# An Antibody Fv against the G10 Protein

The target is the G10 protein from Chlamydomonadales, in a sequence that may be a single domain of it.

Target sequence: MSLRRKLKGKKPPEGWELIEEVIEDFEQQLKEAVNEEHEGKRKTELTWKIHRLHWEKNRFIYDLMYQRKVMSRELFEWLVREKVADGSLIAKWRKPGYEILCSMLAIQKGNHNFGTTSHCRVPLRARAKQQRITPDVQTGCISCASGDGK

Starting binder, heavy chain (H:) then light chain (L:), each numbered sequentially from its first residue: VH: EVQLVESGGDLVKPGGSLKLSCAASGFRITISGMSWVRQTPDKRLEWVATIYPGEIIIYYPDTVKGRFTISRDNAKNTLYLQMSSLKSEDTAMYYCTRIEPQFFPYFLVMDYWGQGTSVTVSS VL: NIMMTQSPSSLAVSAGEKVTMNCKSSQSLFNSLRGINSLAWYQQKPGQSPKLLIYWASFRDSGVPDRFTGSGSGTDFTLTISSVQTEDLAVYYCHQGLSESSVTFGGGTKLEIK

Modelled complex:
């Protein structure tokens, strides 16, 4: 279901018109990435694209709300209620150590045995020199520990 | 494959106006931070303008603020720089750049540059 | 406004030699939120546009040869080419990206091959 149809008949708070085109472009690219996956293309590459687009969409919202502080609380809360924004991921970015977290999947206990989070949660500076830098299987993330950048 | 192709550079007289274009391909400028950087004849690089998604966040240095306007047409995937009240100091090669679109997208690292378009301001 | 000073302004070396060039900023470029230095290096070969070489002081961009190494932190940064090749003839610029409203480049270091 397109974002425009999902929001039909709802009156968005002031400020939505300024971000609407950006959010719609993200949603359209996510829709296209899902459709490409069903067409039998490489699974991991398409899944990684979906995670990247989701992260970037929510990072755009987080940046406006918490970094630049130019988004109203009313608009932000509306985006979360309408499930346009991922409230859980955005909330995690506000926590020390998680400021650039790639996905909630990377820190879910059910996905990992003890002592293991996703490989991308190990800081680059703490990895063994000869250790290969490989993307996380689910998300494609190489690193998202605080202090890693990129 | 990411490409940026600038156009619209010309010879203009002081006080004149000019609009530069940058056609982007291989990515969507709608969700990207974009910038203009110029290289003066002495080879110095000078930042000129930045625009972020949603056109809410736009920055200019004082040297061009009020005279230059950065904008984009998302449907055409094209970035613009409208220049007015041009001065001889604006003579430069103007580059269109993309700001790194990684997971933390507003950090100012220009990962792709176009070939540039030349602007000369002289009588 | 953050001043960026590069030294030397130019240098000439023989192929195979080690080259070091410096970039100094008027204030710290360390970003405590990200734990990185907000400094990039660009390479501009004759007749070409700048190309990203190093970001966050020490991370090589994709496709950049291992002979290029960025180092330093705070206000003092270094670009090193461990064994210069003839294709490395270029002007090298450092660039600070700490503030989105104040972006500055160093004056460049011109590298020539004897």
């Amino acid at each position: 279901m397109s974002l425009r149809r999902k929001l039909k008949g709802k009156k968005p708070p002031e400020g939505w018109e300024l971000i609407e085109e950006v959010i719609e472009d993200f949603e359209q690219q996510l829709k296209e990435a899902v459709n490409e996956e069903h067409e039998g293309k490489r699974k991991t590459e398409l899944t990684w694209k979906i995670h990247r687009l989701h992260w970037e969409k929510n990072r755009f919202i987080y940046d406006l709300m918490y970094q630049r502080k130019v988004m109203s609380r009313e608009l932000f809360e509306w985006l979360v209620r309408e499930k346009v924004a991922d409230g859980s991921l955005i909330a995690k970015w506000r926590k020390p150590g998680y400021e650039i977290l790639c996905s909630m999947l990377a820190i879910q206990k059910g996905n990992h045995n003890f002592g293991t989070t996703s490989h991308c949660r190990v800081p680059l500076r703490a990895r063994a020199k000869q250790q290969r830098i490989t993307p996380d299987v689910q998300t494609g993330c190489i690193s998202c520990a605080s202090g890693d950048g990129k | 494959e990411v490409q940026l192709v600038e156009s619209g550079g010309d010879l203009v007289k002081p006080g004149g106006s000019l609009k530069l274009s940058c056609a982007a391909s291989g990515f969507r400028i709608t969700i990207s931070g974009m910038s203009w950087v110029r290289q003066t004849p002495d080879k110095r690089l000078e930042w000129v303008a930045t625009i972020y998604p949603g056109e809410i966040i736009i920055y200019y240095p004082d040297t061009v603020k009020g005279r230059f306007t950065i904008s984009r047409d998302n449907a055409k995937n094209t970035l613009y720089l409208q220049m007015s009240s041009l001065k001889s100091e604006d003579t430069a090669m103007y580059y269109c750049t993309r700001i790194e679109p990684q997971f933390f997208p507003y950090f100012l690292v220009m990962d792709y540059w176009g070939q540039g378009t030349s602007v000369t301001v002289s009588s | 406004n953050i001043m960026m000073t590069q030294s030397p302004s130019s240098l000439a070396v023989s192929a195979g030699e080690k080259v070091t060039m410096n970039c100094k900023s008027s204030q710290s470029l360390f970003n405590s939120l990200r734990g990185i230095n907000s400094l990039a290096w660009y390479q501009q070969k004759p007749g070409q546009s700048p190309k990203l070489l190093i970001y966050w002081a020490s991370f090589r961009d994709s496709g950049v040869p291992d002979r290029f190494t960025g180092s330093g932190s705070g206000t003092d940064f270094t670009l090193t080419i461990s064994s210069v090749q003839t294709e490395d003839l270029a002007v090298y610029y450092c660039h600070q990206g700490l503030s989105e409203s104040s972006v500055t480049f160093g004056g460049g270091t011109k590298l020539e091959i004897k």

Every structure here is a computed model, and every verdict on binding is a prediction drawn from how that modelled interface scores, not a laboratory measurement.

## The third heavy-chain loop

The first step is H:phenylalanine 103 to tyrosine. In the starting binder, which is the first parent sequence, H:Phe103 sits in the third heavy-chain loop and only grazes the target's Trp55 and Arg59. The change scores about level with the parent, which stays in place. H:Tyr103 still has a light touch on the target's Trp55, but no longer on Arg59. Tyrosine keeps the aromatic ring and adds a hydroxyl, a small alteration that probably matters little where contact is so loose.

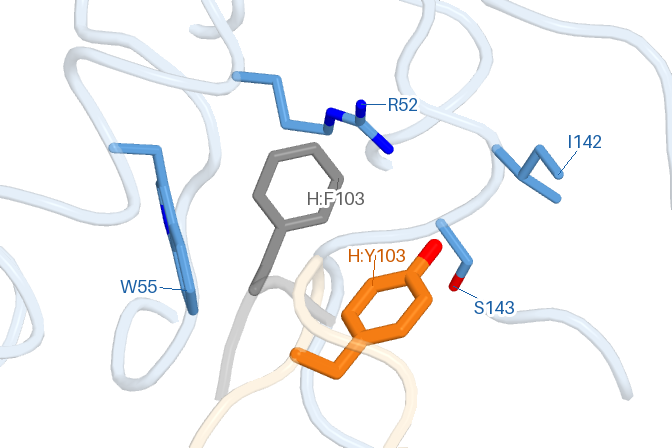
H:phenylalanine 103 (gray) and its tyrosine replacement (orange), with the target's Arg52, Trp55, Ile142 and Ser143 in blue. Each close-up shows one of several predicted models, with close polar atoms joined by dashes; some don't hold up in repeat predictions, and the text doesn't count them.

## The second heavy-chain loop and its neighbours

The next step makes two changes together: H:proline 53 to threonine and L:phenylalanine 59 to tyrosine. H:Pro53, in the second heavy-chain loop, rests against the target's Val22 and Phe60. L:Phe59, in the second light-chain loop, lies against the target's Leu124. The pair scores far below the parent sequence, which is kept. The model settles on no dependable placement of the binder, so there are no new contacts to interpret. Both changes add a hydroxyl beside hydrophobic target residues, which may be unwelcome, but nothing here shows which one does the harm.

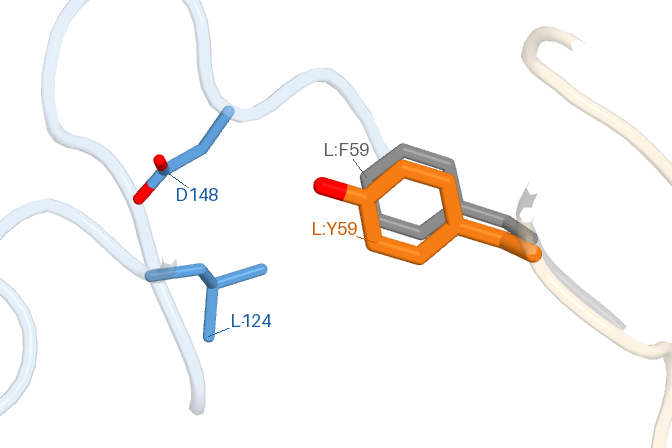
L:phenylalanine 59 and its tyrosine replacement, laid onto the earlier pose, near the target's Leu124 and Asp148.

H:isoleucine 57 to leucine comes next, also in the second heavy-chain loop. H:Ile57 lies against the target's Arg68. With leucine the modelled interaction gets weaker, and the parent sequence is retained. Yet H:Leu57 touches both Leu64 and Arg68 of the target, H:Ile56 reaches the target's Val70, and L:Glu100 now lies against Arg68. The contacts do not explain the loss. Leucine and isoleucine are equal in size but differ in branching, so shape may be what counts.

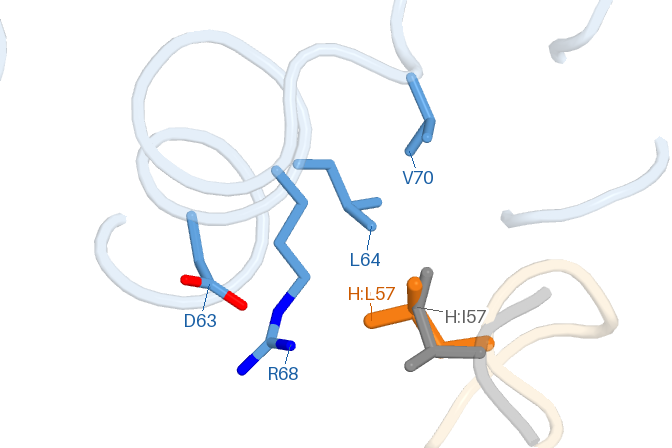
H:isoleucine 57 and its leucine replacement beside the target's Asp63, Leu64, Arg68 and Val70.

At the neighbouring turn, the change is H:glycine 54 to aspartate. Glycine has no side chain, and H:Gly54 makes only slight contact with the target's Leu18 and Val22. The aspartate version falls far below the parent sequence, which is not replaced, and the model finds no reliable way to dock it. A likely reason is that a charged side chain is being placed next to two hydrophobic residues.

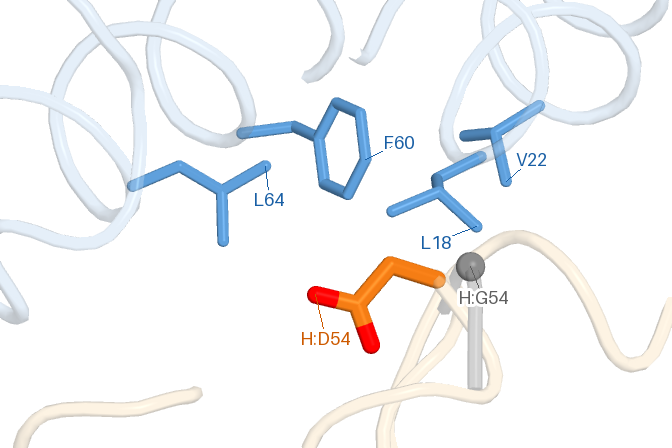
H:glycine 54 and its aspartate replacement, laid onto the earlier pose, near the target's Leu18, Val22, Phe60 and Leu64.

The same glycine changes again in a paired step: H:glycine 54 to asparagine, with H:phenylalanine 104 to threonine. H:Gly54 is still lightly against the target's Leu18 and Val22, while H:Phe104, in the third heavy-chain loop, brushes Trp55 and Ile100. Together the changes score far below the parent sequence, which carries on unchanged. Again no trustworthy binding arrangement emerges. Asparagine has no charge, but it is still polar and larger than glycine, which may suit this spot poorly. The smaller, more polar threonine could also contribute, and the step cannot separate the two.

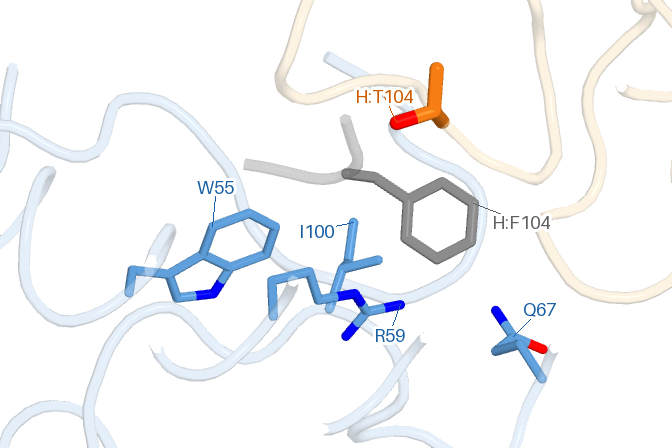
H:phenylalanine 104 and its threonine replacement, laid onto the earlier pose, near the target's Trp55, Arg59, Gln67 and Ile100.

Another pair follows: H:tyrosine 59 to alanine and H:phenylalanine 103 to tyrosine. H:Tyr59 forms a hydrogen bond with the target's Arg68, and H:Phe103 has its loose contact with Trp55 and Arg59. The modelled interaction gets weaker, and the parent sequence remains. Neither new residue keeps a lasting contact with the target. Since the change at 103 is nearly neutral by itself, suspicion falls on 59, where alanine cannot supply the lost side-chain hydrogen bond.

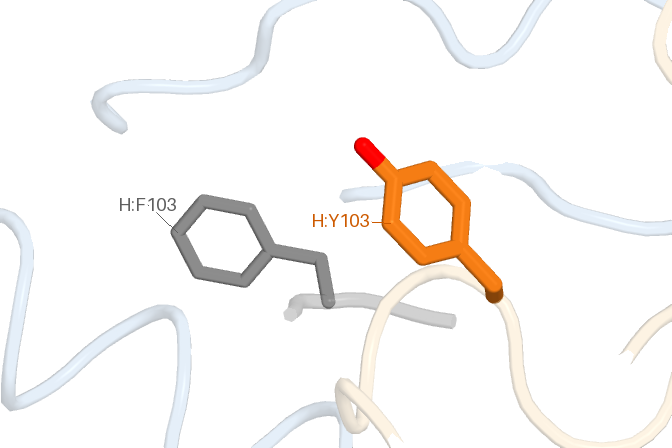
H:phenylalanine 103 and its tyrosine replacement, with the old binder laid onto the new pose and no target residue close enough to be drawn.

## The light chain's acid at Arg68

L:glutamate 100 to leucine moves attention to the third light-chain loop. L:Glu100 forms a salt bridge with Arg68, the same target residue that H:Tyr59 engages. With leucine the design scores far below the parent sequence, which holds its place, and the model no longer offers a dependable pose. Leucine has no charge to pair with the arginine, so the loss of that salt bridge is the likely cause.

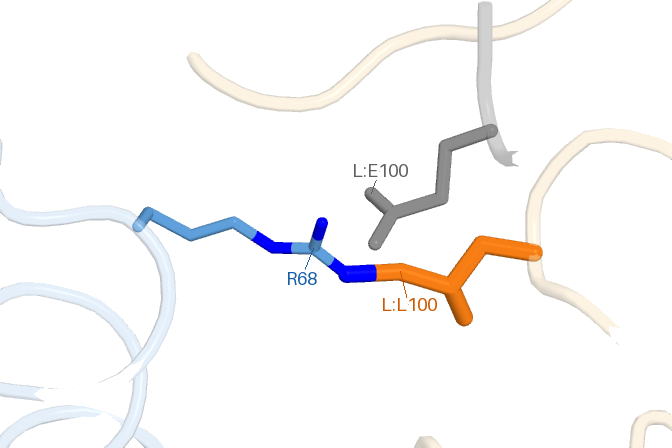
L:glutamate 100 and its leucine replacement beside the target's Arg68.

## Back along the second heavy-chain loop

Two tryptophans arrive together in H:tyrosine 52 to tryptophan and H:proline 53 to tryptophan. H:Tyr52 is only lightly in touch with the target's Arg68, while H:Pro53 sits against Val22 and Phe60. The double change scores below the parent sequence, which is kept. The binder shifts on the target: H:Trp52 loses its contact, and H:Trp53 leaves Val22 but lies against Phe26, Phe60 and Asp63. H:Ile56 now meets Phe60, and L:Phe59 meets Arg132. These new contacts do not make up for the change. Tryptophan is much bulkier than proline, which may be what forces the shift.

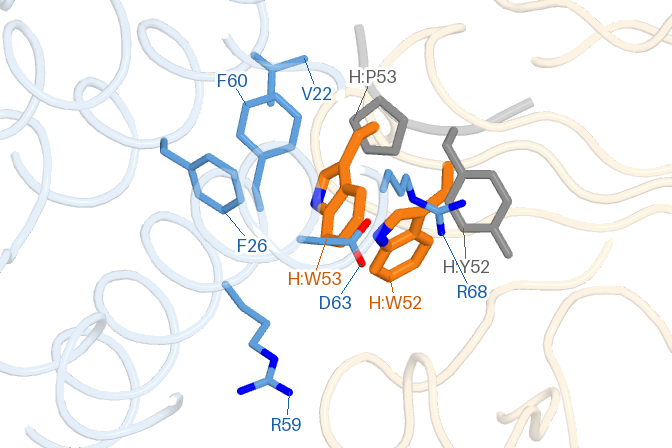
H:tyrosine 52 and H:proline 53 with their tryptophan replacements, near the target's Val22, Phe26, Arg59, Phe60, Asp63 and Arg68.

The next two changes are H:isoleucine 56 to leucine and L:glycine 35 to leucine. H:Ile56 nestles against the target's Leu64; L:Gly35, in the first light-chain loop, is just within reach of Gly147. The result lies below the parent sequence, which stays. H:Leu56 now contacts Leu18 instead of Leu64, and L:Leu35 lies against Arg125 and Gly147. One possibility is that the differently branched leucine fits less well at 56, but the bulk added at L:35 could equally be responsible.

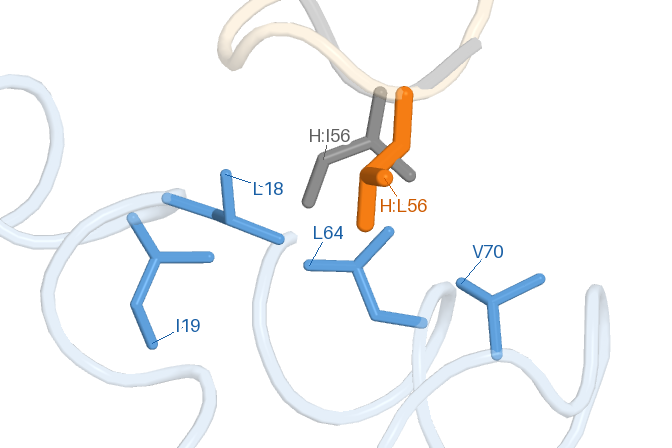
H:isoleucine 56 and its leucine replacement near the target's Leu18, Ile19, Leu64 and Val70.

H:tyrosine 52 to tryptophan now appears alone. The tyrosine's light contact is with the target's Arg68. The score is about the same as the parent's, so the parent sequence does not change. H:Trp52 keeps that light contact, and exchanging one large aromatic side chain for another seems to be tolerated here. This suggests that tryptophan 53 accounts for more of the earlier pair's loss, though the two could also act jointly.

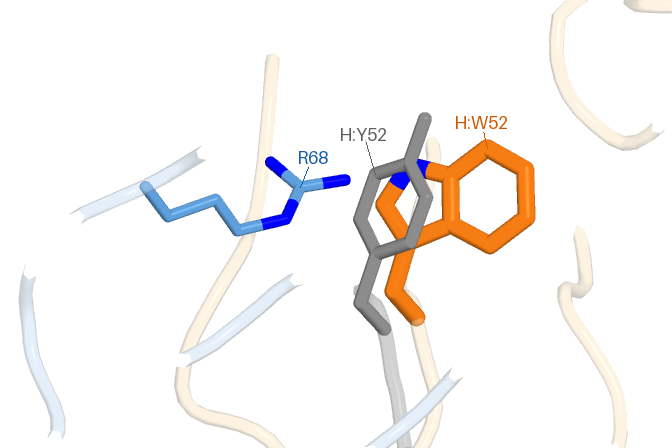
H:tyrosine 52 and its tryptophan replacement beside the target's Arg68.

H:tyrosine 59 to aspartate tests the hydrogen-bonding partner of the target's Arg68 once more. The design drops far below the parent sequence, which survives, and no convincing pose is found. Aspartate's negative charge might seem suited to an arginine, but it is much smaller than tyrosine, as alanine is. Opposite charge alone apparently does not replace what the larger side chain provides.

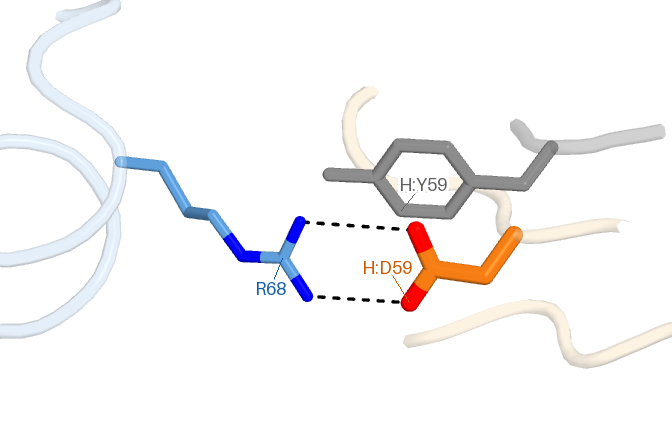
H:tyrosine 59 and its aspartate replacement beside the target's Arg68.

H:glycine 54 to histidine returns to the turn near the target's Leu18 and Val22, which the glycine touches only slightly. The modelled interaction gets far weaker, the parent sequence is retained, and the binder has no reliable placement. Histidine, like aspartate and asparagine, puts a larger polar group beside hydrophobic residues. That shared feature is a reasonable explanation for all three results.

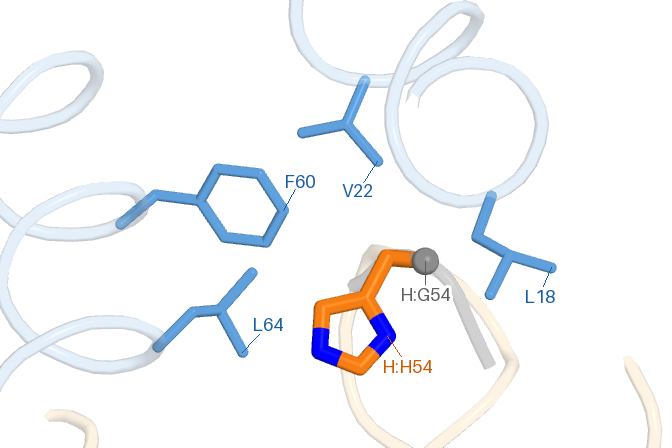
H:glycine 54 and its histidine replacement, laid onto the earlier pose, near the target's Leu18, Val22, Phe60 and Leu64.

## The outer heavy-chain loops and the light-chain edge

Two changes come together: H:arginine 28 to serine and H:tyrosine 106 to glycine. H:Arg28, in the first heavy-chain loop, lies against the target's Asp25 and forms a salt bridge with it. H:Tyr106, in the third, rests on Asp63 and Gln67. This version scores above the parent sequence and becomes the new parent. The binder shifts, H:Ser28 makes a hydrogen bond to Asp25, and H:Gly106 has no lasting contact. The contacts alone do not explain why giving up a salt bridge and a tyrosine's contacts should help, and the credit cannot be divided between the changes.

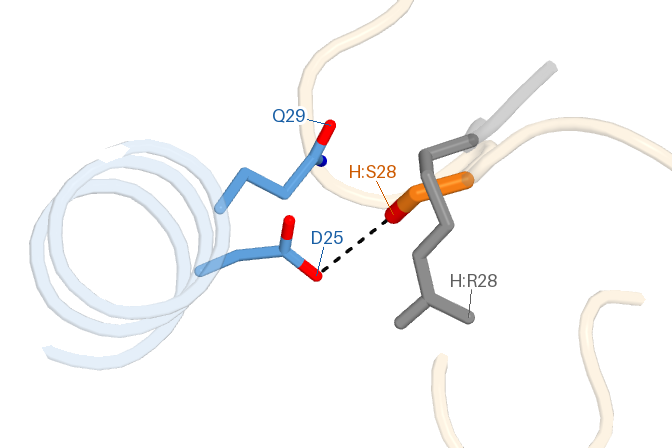
H:arginine 28 and its serine replacement near the target's Asp25 and Gln29.

On this new parent, the change is H:phenylalanine 104 to lysine. H:Phe104 now has only a faint contact with the target's Trp55. The modelled interaction gets stronger, and lysine 104 is carried forward. H:Lys104 itself makes no lasting contact, while nearby H:Phe103 comes to rest against the target's Cys141. A charged side chain may simply be more at ease than a hydrophobic one at a position with so little target contact.

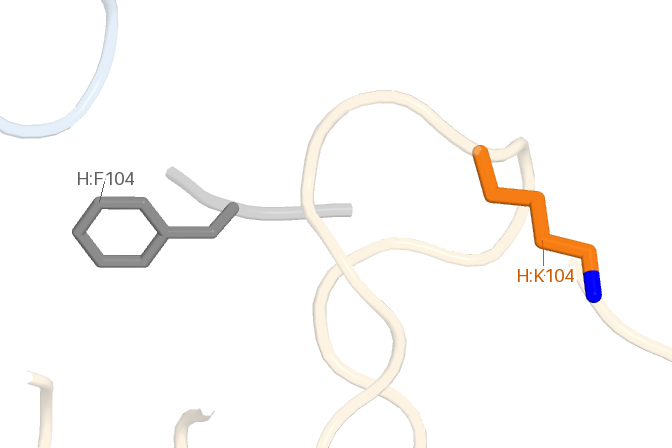
H:phenylalanine 104 and its lysine replacement, with the old binder laid onto the new pose and no target residue close enough to be drawn.

H:serine 28 to isoleucine revisits the residue that hydrogen-bonds to the target's Asp25. It scores far below the parent sequence, which keeps its serine, and the model yields no dependable pose. Isoleucine's hydrocarbon side chain cannot form that hydrogen bond, and it suits an acidic neighbour poorly.

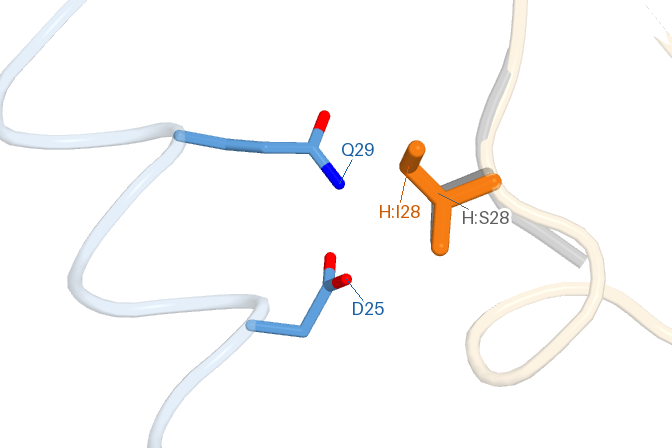
H:serine 28 and its isoleucine replacement, laid onto the earlier pose, near the target's Asp25 and Gln29.

The following pair is H:proline 53 to isoleucine and L:arginine 34 to proline. H:Pro53 lies against the target's Val22 and Phe60; L:Arg34, in the first light-chain loop, lies against Ile100. The pair scores far below the parent sequence, which is left as it was. Oddly, both replacements touch the same target residues as before. Elsewhere, H:Phe103 leaves Cys141, and L:Leu33 loses a backbone-to-backbone hydrogen bond with Gly147. H:Glu55 also moves away from the like-charged Glu21, which should help if anything. The lost contacts may contribute, but they do not clearly account for so large a fall or show which change causes it.

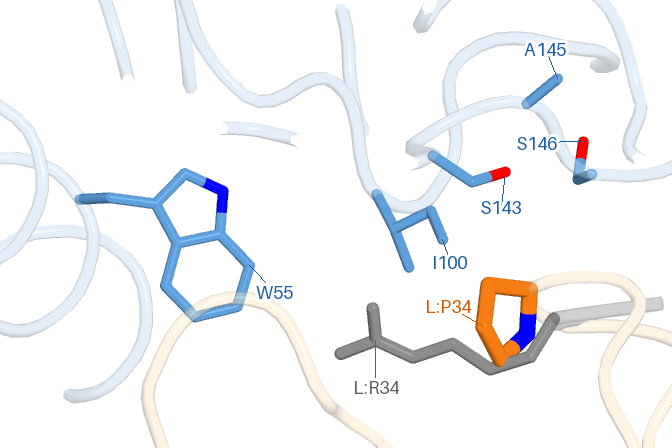
L:arginine 34 and its proline replacement near the target's Trp55, Ile100, Ser143, Ala145 and Ser146.

H:glutamate 100 to aspartate alters a residue of the third heavy-chain loop that has no lasting contact with the target. The design scores above the parent sequence and takes its place. H:Asp100 also stays clear of the target, but its surroundings rearrange. H:Pro101 meets Glu56, H:Gln102 meets Ile142, and the side chain of L:Arg34 hydrogen-bonds to the backbone of Ser143. In exchange, H:Phe103 gives up Arg52, Trp55 and Cys141. Aspartate keeps the charge on a shorter side chain, so any benefit is probably indirect, through the way the loop settles.

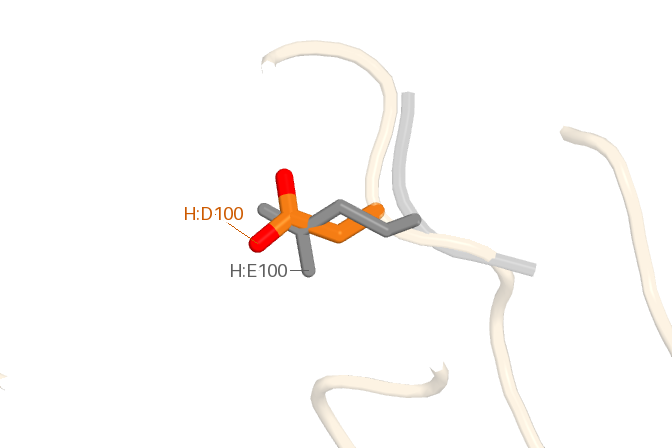
H:glutamate 100 and its aspartate replacement, with no target residue close enough to be drawn.

## The whole interface

This last version is the best overall and scores far above the starting binder. It carries serine 28, aspartate 100, lysine 104 and glycine 106, all in the heavy chain.

Final binder, heavy chain then light chain: VH: EVQLVESGGDLVKPGGSLKLSCAASGFSITISGMSWVRQTPDKRLEWVATIYPGEIIIYYPDTVKGRFTISRDNAKNTLYLQMSSLKSEDTAMYYCTRIDPQFKPGFLVMDYWGQGTSVTVSS VL: NIMMTQSPSSLAVSAGEKVTMNCKSSQSLFNSLRGINSLAWYQQKPGQSPKLLIYWASFRDSGVPDRFTGSGSGTDFTLTISSVQTEDLAVYYCHQGLSESSVTFGGGTKLEIK

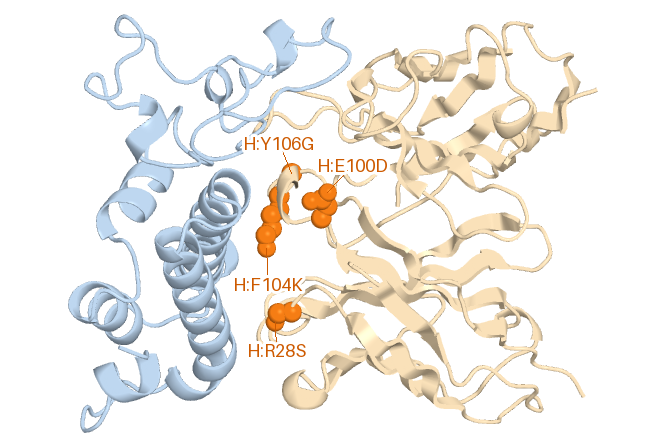
The whole final complex, with the target in pale blue, the binder in pale orange and the side chains that differ from the start as orange spheres.

## What this target wants from a binder

The predictions favor a binder that matches each patch of the target in kind. At the target's Asp25, a small polar residue at H:28 looks suitable. Serine far outscores isoleucine there, although its advantage over arginine was seen only alongside the change at H:106.

Near the target's Leu18, Val22 and Phe60, the predictions favor glycine at H:54, where every polar replacement tried falls far behind, one of them in a pair. Proline looks the best choice at H:53, but each alternative was tested with a second change. Isoleucine is favored at H:57 and, less certainly, at H:56; even leucine scores lower at both.

The target's Arg68 calls for two partners: tyrosine at H:59 for a hydrogen bond and glutamate at L:100 for a salt bridge. Removing the acid, or putting a small residue at H:59, is best avoided. Around the target's Leu124 to Ile133, phenylalanine at L:59 is worth keeping, though the evidence against tyrosine comes from a pair. The same caution applies to keeping glycine at L:35 and arginine at L:34.

Other positions leave more freedom. Tryptophan is tolerated at H:52 and tyrosine at H:103. In the third heavy-chain loop, lysine at H:104 and aspartate at H:100 are favored without touching the target themselves, so residues beside the contact surface deserve attention too. More contacts do not guarantee a better predicted binder: several changes gain them and still score lower.